User: How can a nanobody grip a site that mixes greasy helix faces, exposed aromatic rings, strand backbone and scattered charges? The target is a SWIM-type domain-containing protein.

Target sequence: MNKDLDRIQSIVSEKRVKLHVFKPTQRKIWTVVGKGQEHWIDPDSNYCSCPGFYFGKLIGKTICYHLESAHLARHQNQVEEIVFSDDEFSDFLSGLIDDL

Starting nanobody: QVQLQESGGGSVQPGGSLTLSCAASGYTFNIVIMGWFRQAPGKENEGVAAIITESGKATYADSVKGRFTISRDNAKDTVYLRMNSLKPEDTAIYYCASFLFPPGSTDLSPYWGQGTQVTVSS

In silico complex, binder last:
């Protein structure tokens, strides 16, 4: 859909696809910043938490525009990588589930 | 591999209560978040409640705040959803989910139960 294409391009160009890396464990969590909320995703399994805790694989190849944005951002090297220490993981998770 | 088994669903009148259970088995030590999701006929899947296993911090969808409580039995790898003051709008298939966020990986590794039906009608 053309509306989704415009959203995807905006998300990618604005660096709203993020990879959070926690060291030294090397936990890595993808997120996409939507409109006012940040969603956790897994672009390899096509999972997205939007809105709420949506399944990205409800039907076969169907994926949401957050997941499409992550795929495009990765292909175009437009992913913002943010590095944390493992000590920050609990606070990160707390903030993440508040967008439920 | 993680397996999730829901139980406790059923039929109840408006204003009634139910408690759902979700027992996790398999490689459960890496589970970071457990939660409940629901899908009503003709509606998108929505999150209901989630809990962080280490801290016990819980969050709720606005539509269930004050009526539902998520809790976890640390000794049994089991989460519960206590549902009070049930409304016809709560009618749905309720799914338990777990999220691992494993070290050294981007793999979210979500696992889902088969779902349990909750029906609220007069």
């Amino acid at each position: 859909m053309n509306k989704d294409l415009d959203r995807i391009q905006s998300i990618v160009s604005e660096k709203r696809v993020k990879l959070h890396v926690f060291k030294p464990t090397q936990r890595k969590i993808w997120t996409v910043v939507g409109k006012g909320q940040e969603h956790w995703i897994d672009p390899d399994s096509n999972y997205c938490s939007c809105p709420g805790f949506y399944f990205g694989k409800l039907i076969g190849k169907t994926i949401c525009y957050h997941l499409e944005s992550a795929h495009l951002a990765r292909h175009q090297n437009q992913v913002e990588e943010i590095v944390f220490s493992d000590d920050e993981f609990s606070d990160f998770l707390s903030g993440l589930i508040d967008d439920l | 591999q993680v397996q999730l088994q829901e139980s406790g669903g059923g039929s109840v009148q408006p204003g009634g209560s139910l408690t759902l259970s979700c027992a996790a088995s398999g490689y459960t030590f890496n589970i970071v978040i457990m939660g409940w999701f629901r899908q009503a006929p003709g509606k998108e899947n929505e999150g209901v409640a989630a809990i962080i296993t280490e801290s016990g911090k819980a969050t709720y969808a606005d539509s269930v705040k004050g009526r539902f409580t998520i809790s976890r039995d640390n000794a049994k790898d089991t989460v519960y959803l206590r549902m009070n003051s049930l409304k016809p709008e709560d009618t749905a298939i309720y799914y338990c989910a777990s999220f691992l966020f494993p070290p050294g990986s981007t793999d979210l590794s979500p696992y889902w139960g088969q779902g349990t039906q909750v029906t609220v009608s007069s």

Expert: It needs to cover the hydrophobic surfaces while giving buried polar groups partners. Initially, the binder's CDR1 and CDR2 lie against the target helix bearing L93 and I97, while CDR3 runs along target T25 to W30 and reaches W40 and D42. Numbering is sequential along each chain, not an antibody scheme. Every structure and outcome here is computed, with no assay behind it.

User: Is F101L/G104P, in the binder's CDR3, a favourable change?

Expert: No, it is predicted to be strongly unfavourable. Binder F101 rests on target I29 and L93, and G104 makes backbone hydrogen bonds with target T25 and Q26. The mutant has no reliable pose. Proline lacks an amide hydrogen and leucine offers less surface, so either could be responsible.

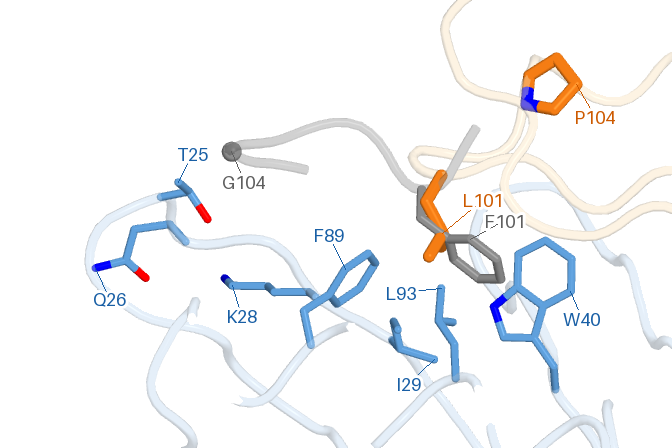
F101L/G104P near target T25, Q26, I29 and L93, with old side chains gray, new ones orange and target residues blue. In every panel, a dashed line is a polar contact in that particular model; the text counts only contacts that most of the models share.

User: Explain what I33P/S105I does to binding.

Expert: It impairs predicted binding, leaving the pose uncertain. Originally, I33 in CDR1 touches target I97, and S105 in CDR3 pairs with the backbone of target Q26 and K28. Proline or branched isoleucine may distort these loops.

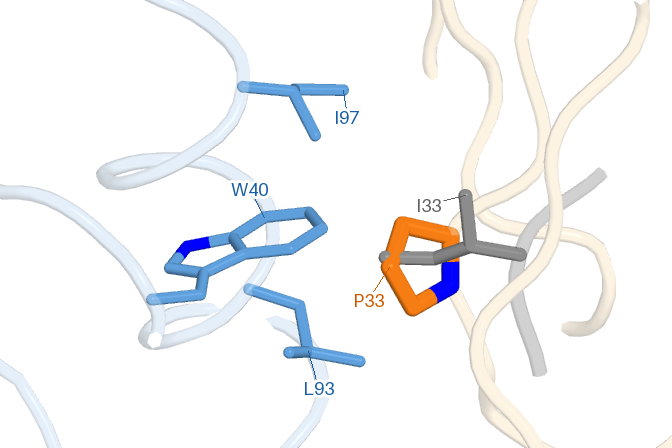
I33P with target W40, L93 and I97.

User: My colleague thinks F99I/P103D binds more poorly than the starting design. Is that true?

Expert: No, predicted binding is comparable. The pose shifts, with I99 meeting target W40 where F99 met Y47, and D103 giving up proline's contact with target R27. This suggests that CDR3 needs neither ring.

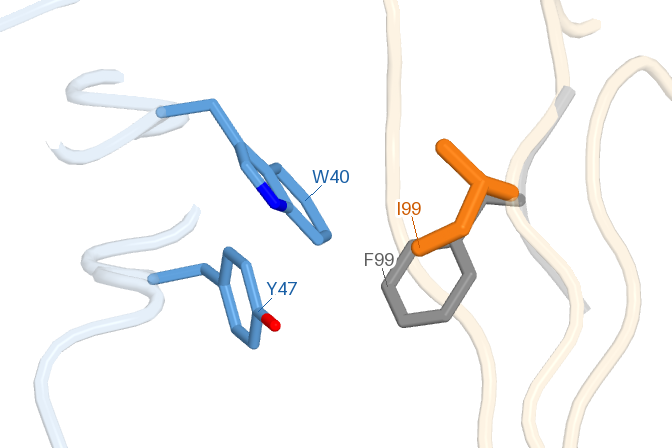
F99I with target W40 and Y47.

User: Predict the effect of S105Y/T106Q on complex formation.

Expert: It is predicted to be about unaffected. Y105 loses serine's backbone bonds to target Q26 and K28. Q106 stays against target K28 and trades contact with W30 for a hydrogen bond to the I41 backbone. Losses and gains may cancel.

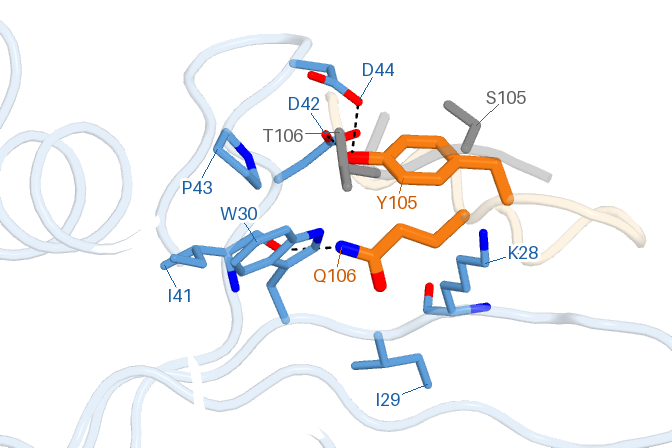
S105Y/T106Q near target K28, W30 and I41, with the old binder laid onto the new pose.

User: Say what K57R/D107Y does to the interaction.

Expert: It tightens the predicted interaction, and this becomes the best design so far. In CDR2, R57 keeps lysine's salt bridge to target D98, though not its hydrogen bond to S94. In CDR3, D107 sat near the like-charged target D42, whereas Y107 lies against target K28 and W30. Exchanging repulsion for aromatic packing plausibly helps, but the swaps come together and the pose shifts. Binder F37 and E44 now reach target Y54 and G52, respectively.

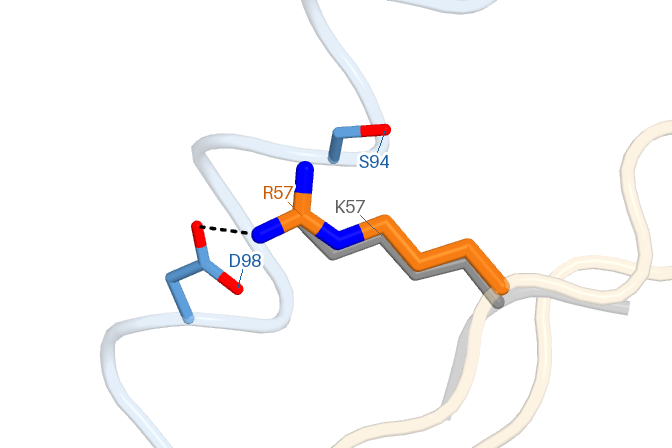
K57R with target S94 and D98.

User: On that new background, is F99R/L108I favourable?

Expert: No, it is predicted to be far worse. Like their predecessors, R99 touches target W40, and I108 touches I29 and W40 while pairing with the K28 backbone. These local contacts don't explain the drop, although others disappear, including binder I33 against target I97. Burying arginine's charge could be costly.

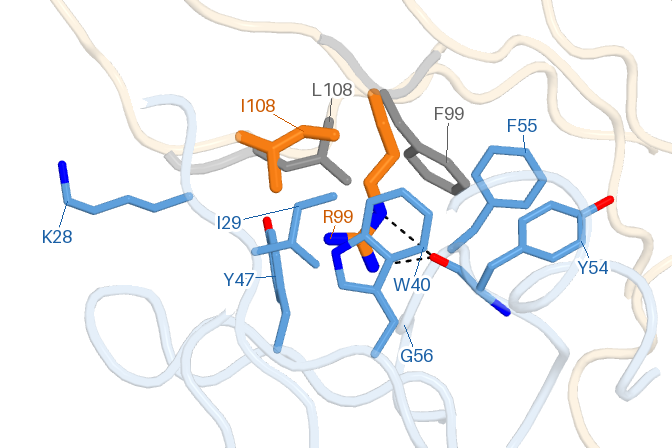
F99R/L108I near target K28, I29 and W40.

User: What does I33T/R57G do to binding?

Expert: It impairs binding in the model. T33 only grazes target L93 and I97, which isoleucine covered, and G57 gives up the contact with target S94 and the salt bridge to D98. Both swaps loosen contact with the same helix.

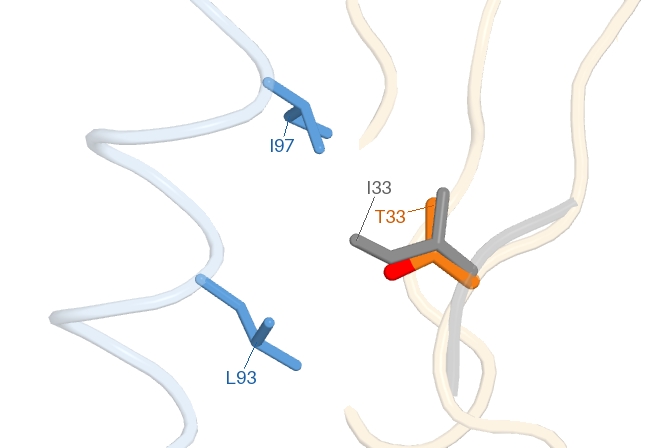
I33T with target L93 and I97.

User: Is I33T/L108V a poorer binder than the best design so far, as my colleague expects?

Expert: Yes, it is predicted to be much poorer, with no dependable pose. Both side chains shrink, probably leaving hydrophobic surface uncovered at target L93 and I97 and at target I29 and W40.

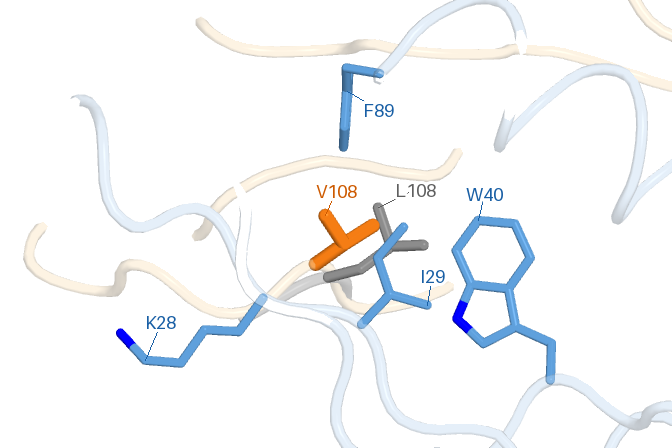
L108V with target K28, I29, W40 and F89.

User: How should N30Y/L108I affect complex formation?

Expert: It is predicted to be heavily disfavoured, and the model cannot place the binder confidently. N30 in CDR1 only brushes target R27, whereas L108 sits against target I29 and W40. Isoleucine branches nearer the backbone and may fit badly there, though Y30 could also interfere.

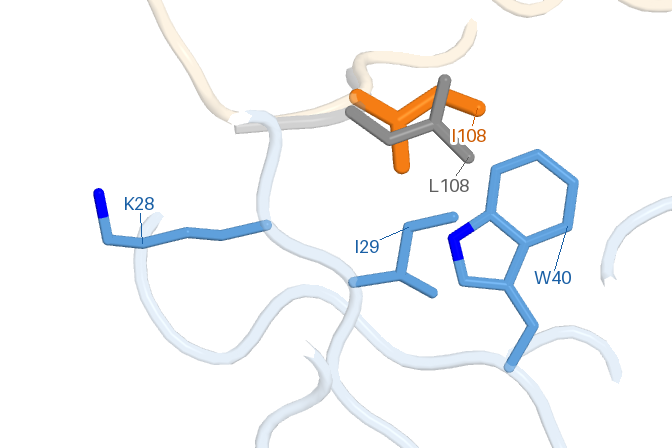
L108I with target K28, I29 and W40.

User: And what does L108V/S109Y do to the interaction?

Expert: It greatly loosens the predicted interaction, again without a trustworthy pose. Valine shortens the side chain facing target I29 and W40, while tyrosine adds bulk where serine hardly met target W40 and D42. The recurring losses suggest that leucine's shape matters at binder position 108.

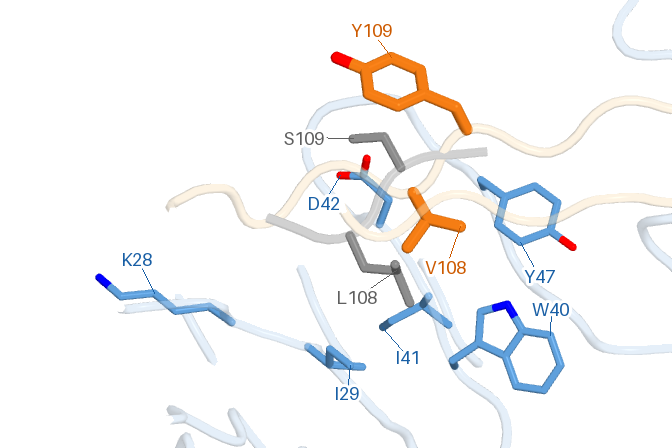
L108V/S109Y near target I29, W40 and D42.

User: Would I33Y/F99N be favourable?

Expert: No, the prediction is very unfavourable, and no clear pose emerges. Tyrosine may crowd target L93 and I97, where isoleucine fits, and polar asparagine is probably a poor substitute for phenylalanine against target W40.

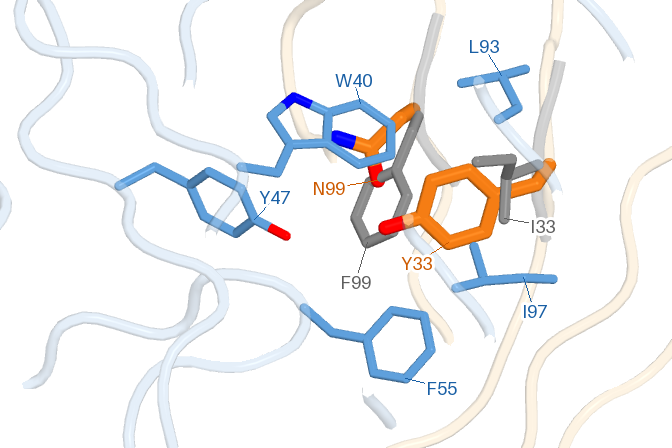
I33Y/F99N near target W40, L93 and I97.

User: Explain the effect of I33A/S109R on binding.

Expert: It severely impairs predicted binding. A33 scarcely reaches target L93 and I97. R109, like serine, only skims target D42 and forms no salt bridge. New contacts, including a hydrogen bond from binder T59 to target D98, apparently fail to compensate.

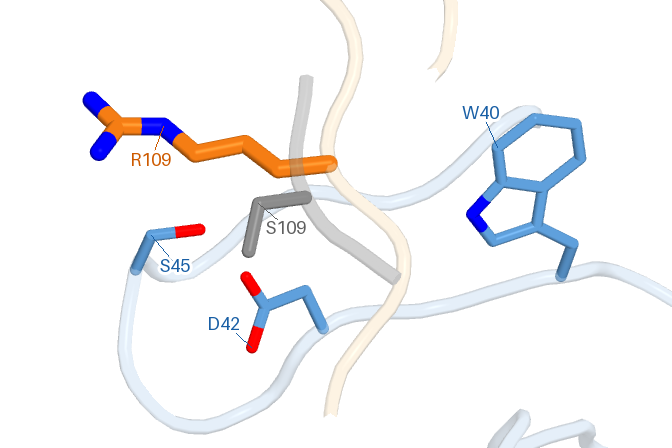
S109R with target W40, D42 and S45.

User: My colleague expects weaker binding from T59P/S109N. Do you agree?

Expert: Yes, it is predicted to be far weaker. In CDR2, P59 keeps threonine's contact with target I97 but loses L100, and N109 finds no stable partner. The pose shifts, and binder T106 leaves target Q26. Proline may disturb the strand that carries it.

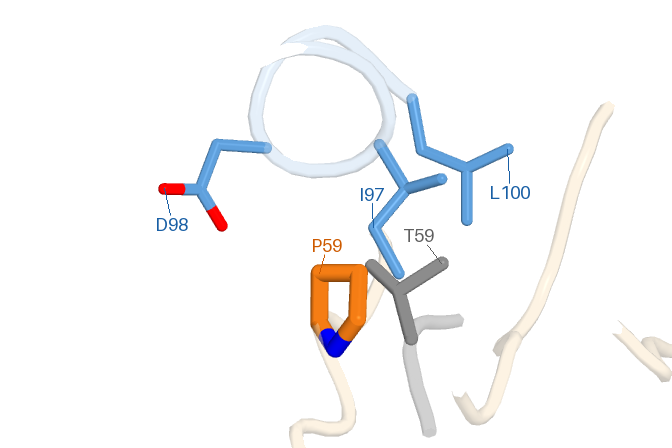
T59P with target I97, D98 and L100.

User: Predict the outcome of F101L/S109R for the complex.

Expert: Complex formation is predicted to be strongly disfavoured. L101 retains phenylalanine's contacts with target R27 and F89, adding I29 and a backbone hydrogen bond to R27, while R109 has no lasting partner. The pose moves, separating binder T106 from target Q26 and binder E44 from target G52. The contacts at position 101 don't account for the loss.

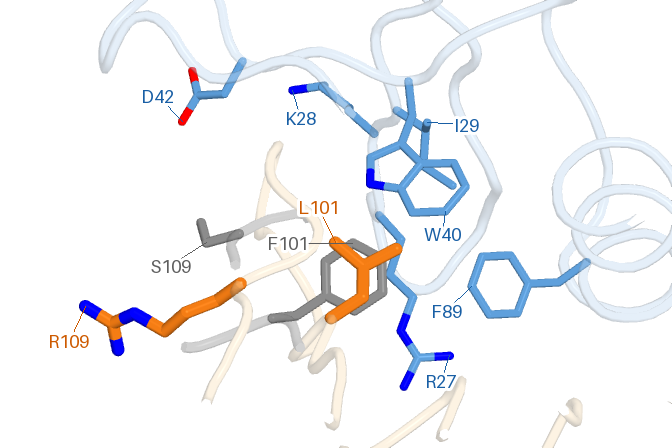
F101L/S109R near target R27, I29, D42 and F89.

User: What happens to the interaction with T106Y/L108F?

Expert: It loosens, according to the prediction. T106 hydrogen-bonded to target Q26 and K28, whereas Y106 lies on K28 and W30 and bonds to D44. F108 leaves target I29 and W40 for I41, D42 and Y47. Both positions lose their backbone pairing with target K28, suggesting that the loop is pulled off that strand.

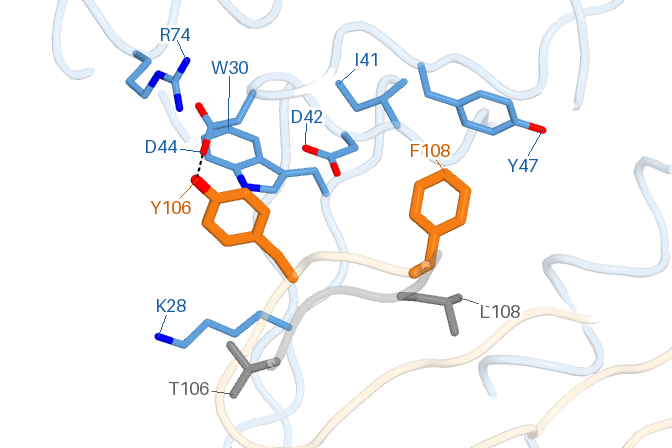
T106Y/L108F near target K28, W30, D42, D44 and Y47, with the old binder laid onto the new pose.

User: Is N30R/F101L a favourable change?

Expert: No, it is predicted to be highly unfavourable, with an unresolved pose. Arginine brings positive charge to a position near target R27, and leucine removes the ring lying on target R27 and F89. Either could hurt.

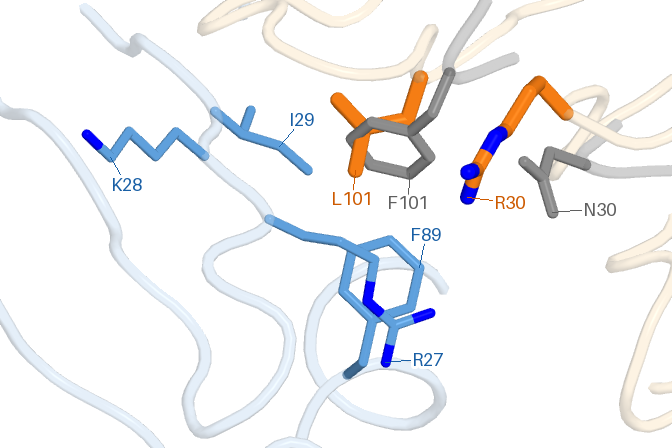
N30R/F101L near target R27, I29 and F89.

User: Explain what T59A/T106F does to binding.

Expert: It enhances predicted binding, making this the best design so far. A59 keeps target I97 but lets go of L100, and binder A50 now touches I97 too. F106 sheds threonine's side-chain hydrogen bonds, yet lies along target Q26 and K28 and preserves the backbone pairing with K28. A ring may suit those long side chains provided the pairing survives, although A59 could share the credit.

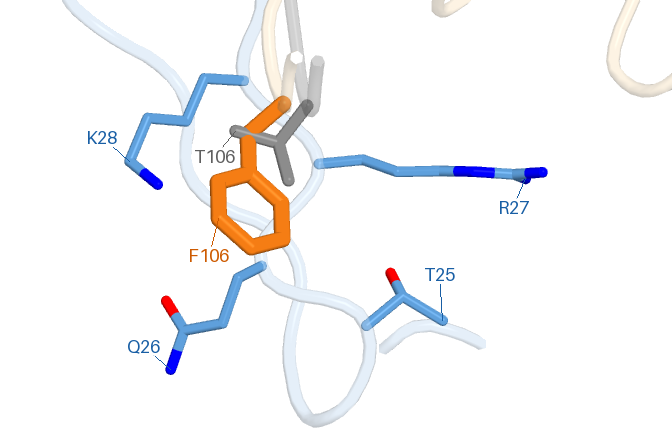
T106F with target T25, Q26, R27 and K28.

User: Does F99L/S109K bind more poorly than that design, as my colleague thinks?

Expert: No, it is predicted to bind more strongly and becomes the best design so far. L99 stays on target W40 but drops phenylalanine's contact with Y47. Where serine hardly reached target D42, K109 forms salt bridges with D42 and D44. Binder N45 and A97 also gain contacts with target Y54 and F55, respectively. Charge pairing is a plausible cause, but arginine made no such bridges in other mutants, so geometry or the accompanying swaps probably matter.

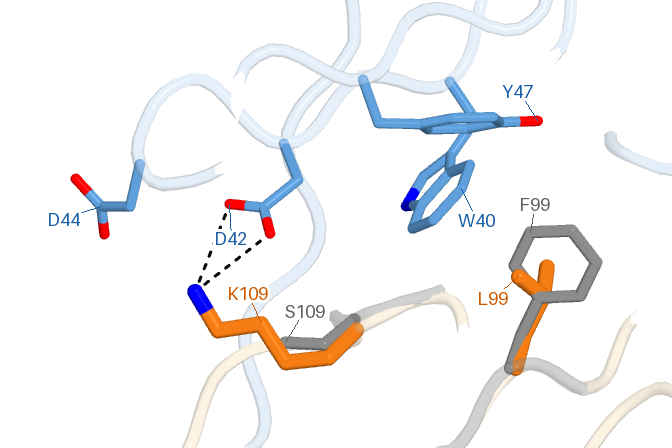
F99L/S109K near target W40, D42, D44 and Y47.

User: Predict how F101L/F106W affects complex formation.

Expert: It is predicted to be sharply disfavoured, with no credible pose. Leucine replaces the ring touching target R27, I29 and F89, and tryptophan enlarges the one on target Q26. Every mutant containing F101L fares badly, which points to that swap without isolating it.

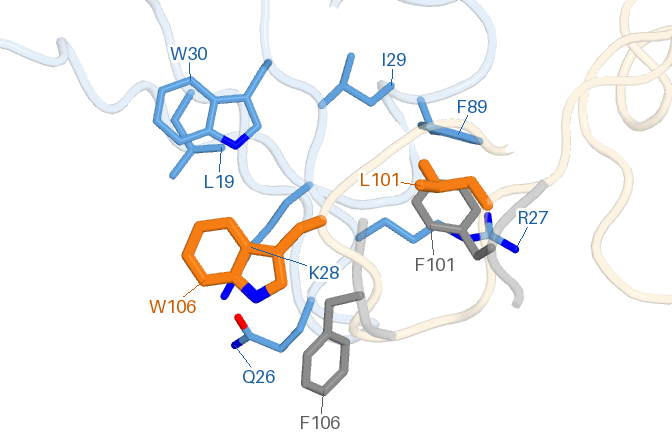
F101L/F106W near target Q26, R27, I29 and F89.

User: Which design is best overall, and what does this target want?

Expert: The best carries K57R/T59A/F99L/T106F/D107Y/S109K. It is predicted to bind far better than the start, with a confidently modelled interface.

Final sequence: QVQLQESGGGSVQPGGSLTLSCAASGYTFNIVIMGWFRQAPGKENEGVAAIITESGRAAYADSVKGRFTISRDNAKDTVYLRMNSLKPEDTAIYYCASLLFPPGSFYLKPYWGQGTQVTVSS

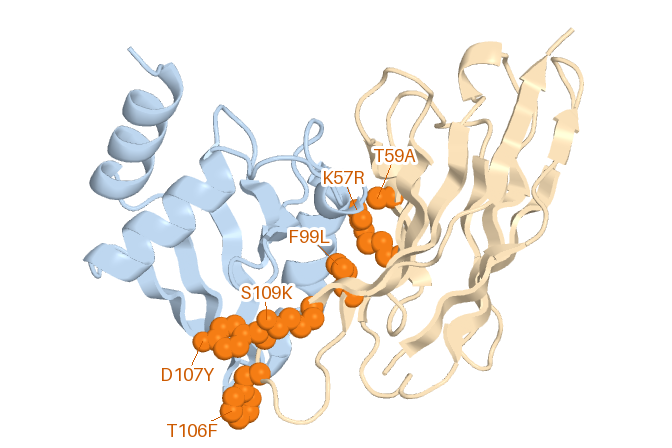
The whole final complex, with the target pale blue, the binder pale orange and side chains that differ from the start as orange spheres.

Since the swaps come in pairs, preferences at single positions are inferences. The predictions favor hydrophobic cover for the target helix around L93 and I97, supplied by binder V32, I33 and I52, with small A59 alongside and positive R57 facing target D98.

In CDR3, they favor F101 against target R27, I29 and F89, a nonpolar residue at 99 against target W40, and leucine specifically at 108 against target I29 and W40. Binder F106 and L108 pair with the target K28 backbone, Y107 covers target K28 and W30, and K109 meets the acidic target D42 and D44. Framework F37, N45 and W112 add contact around target Y54 and F55.

The changes to avoid are replacing binder I33, F101 or L108, putting polar or charged residues at 99, introducing proline at 59 or 104, keeping an acid at 107 near target D42, and adding bulk that pulls CDR3 away from the target strand.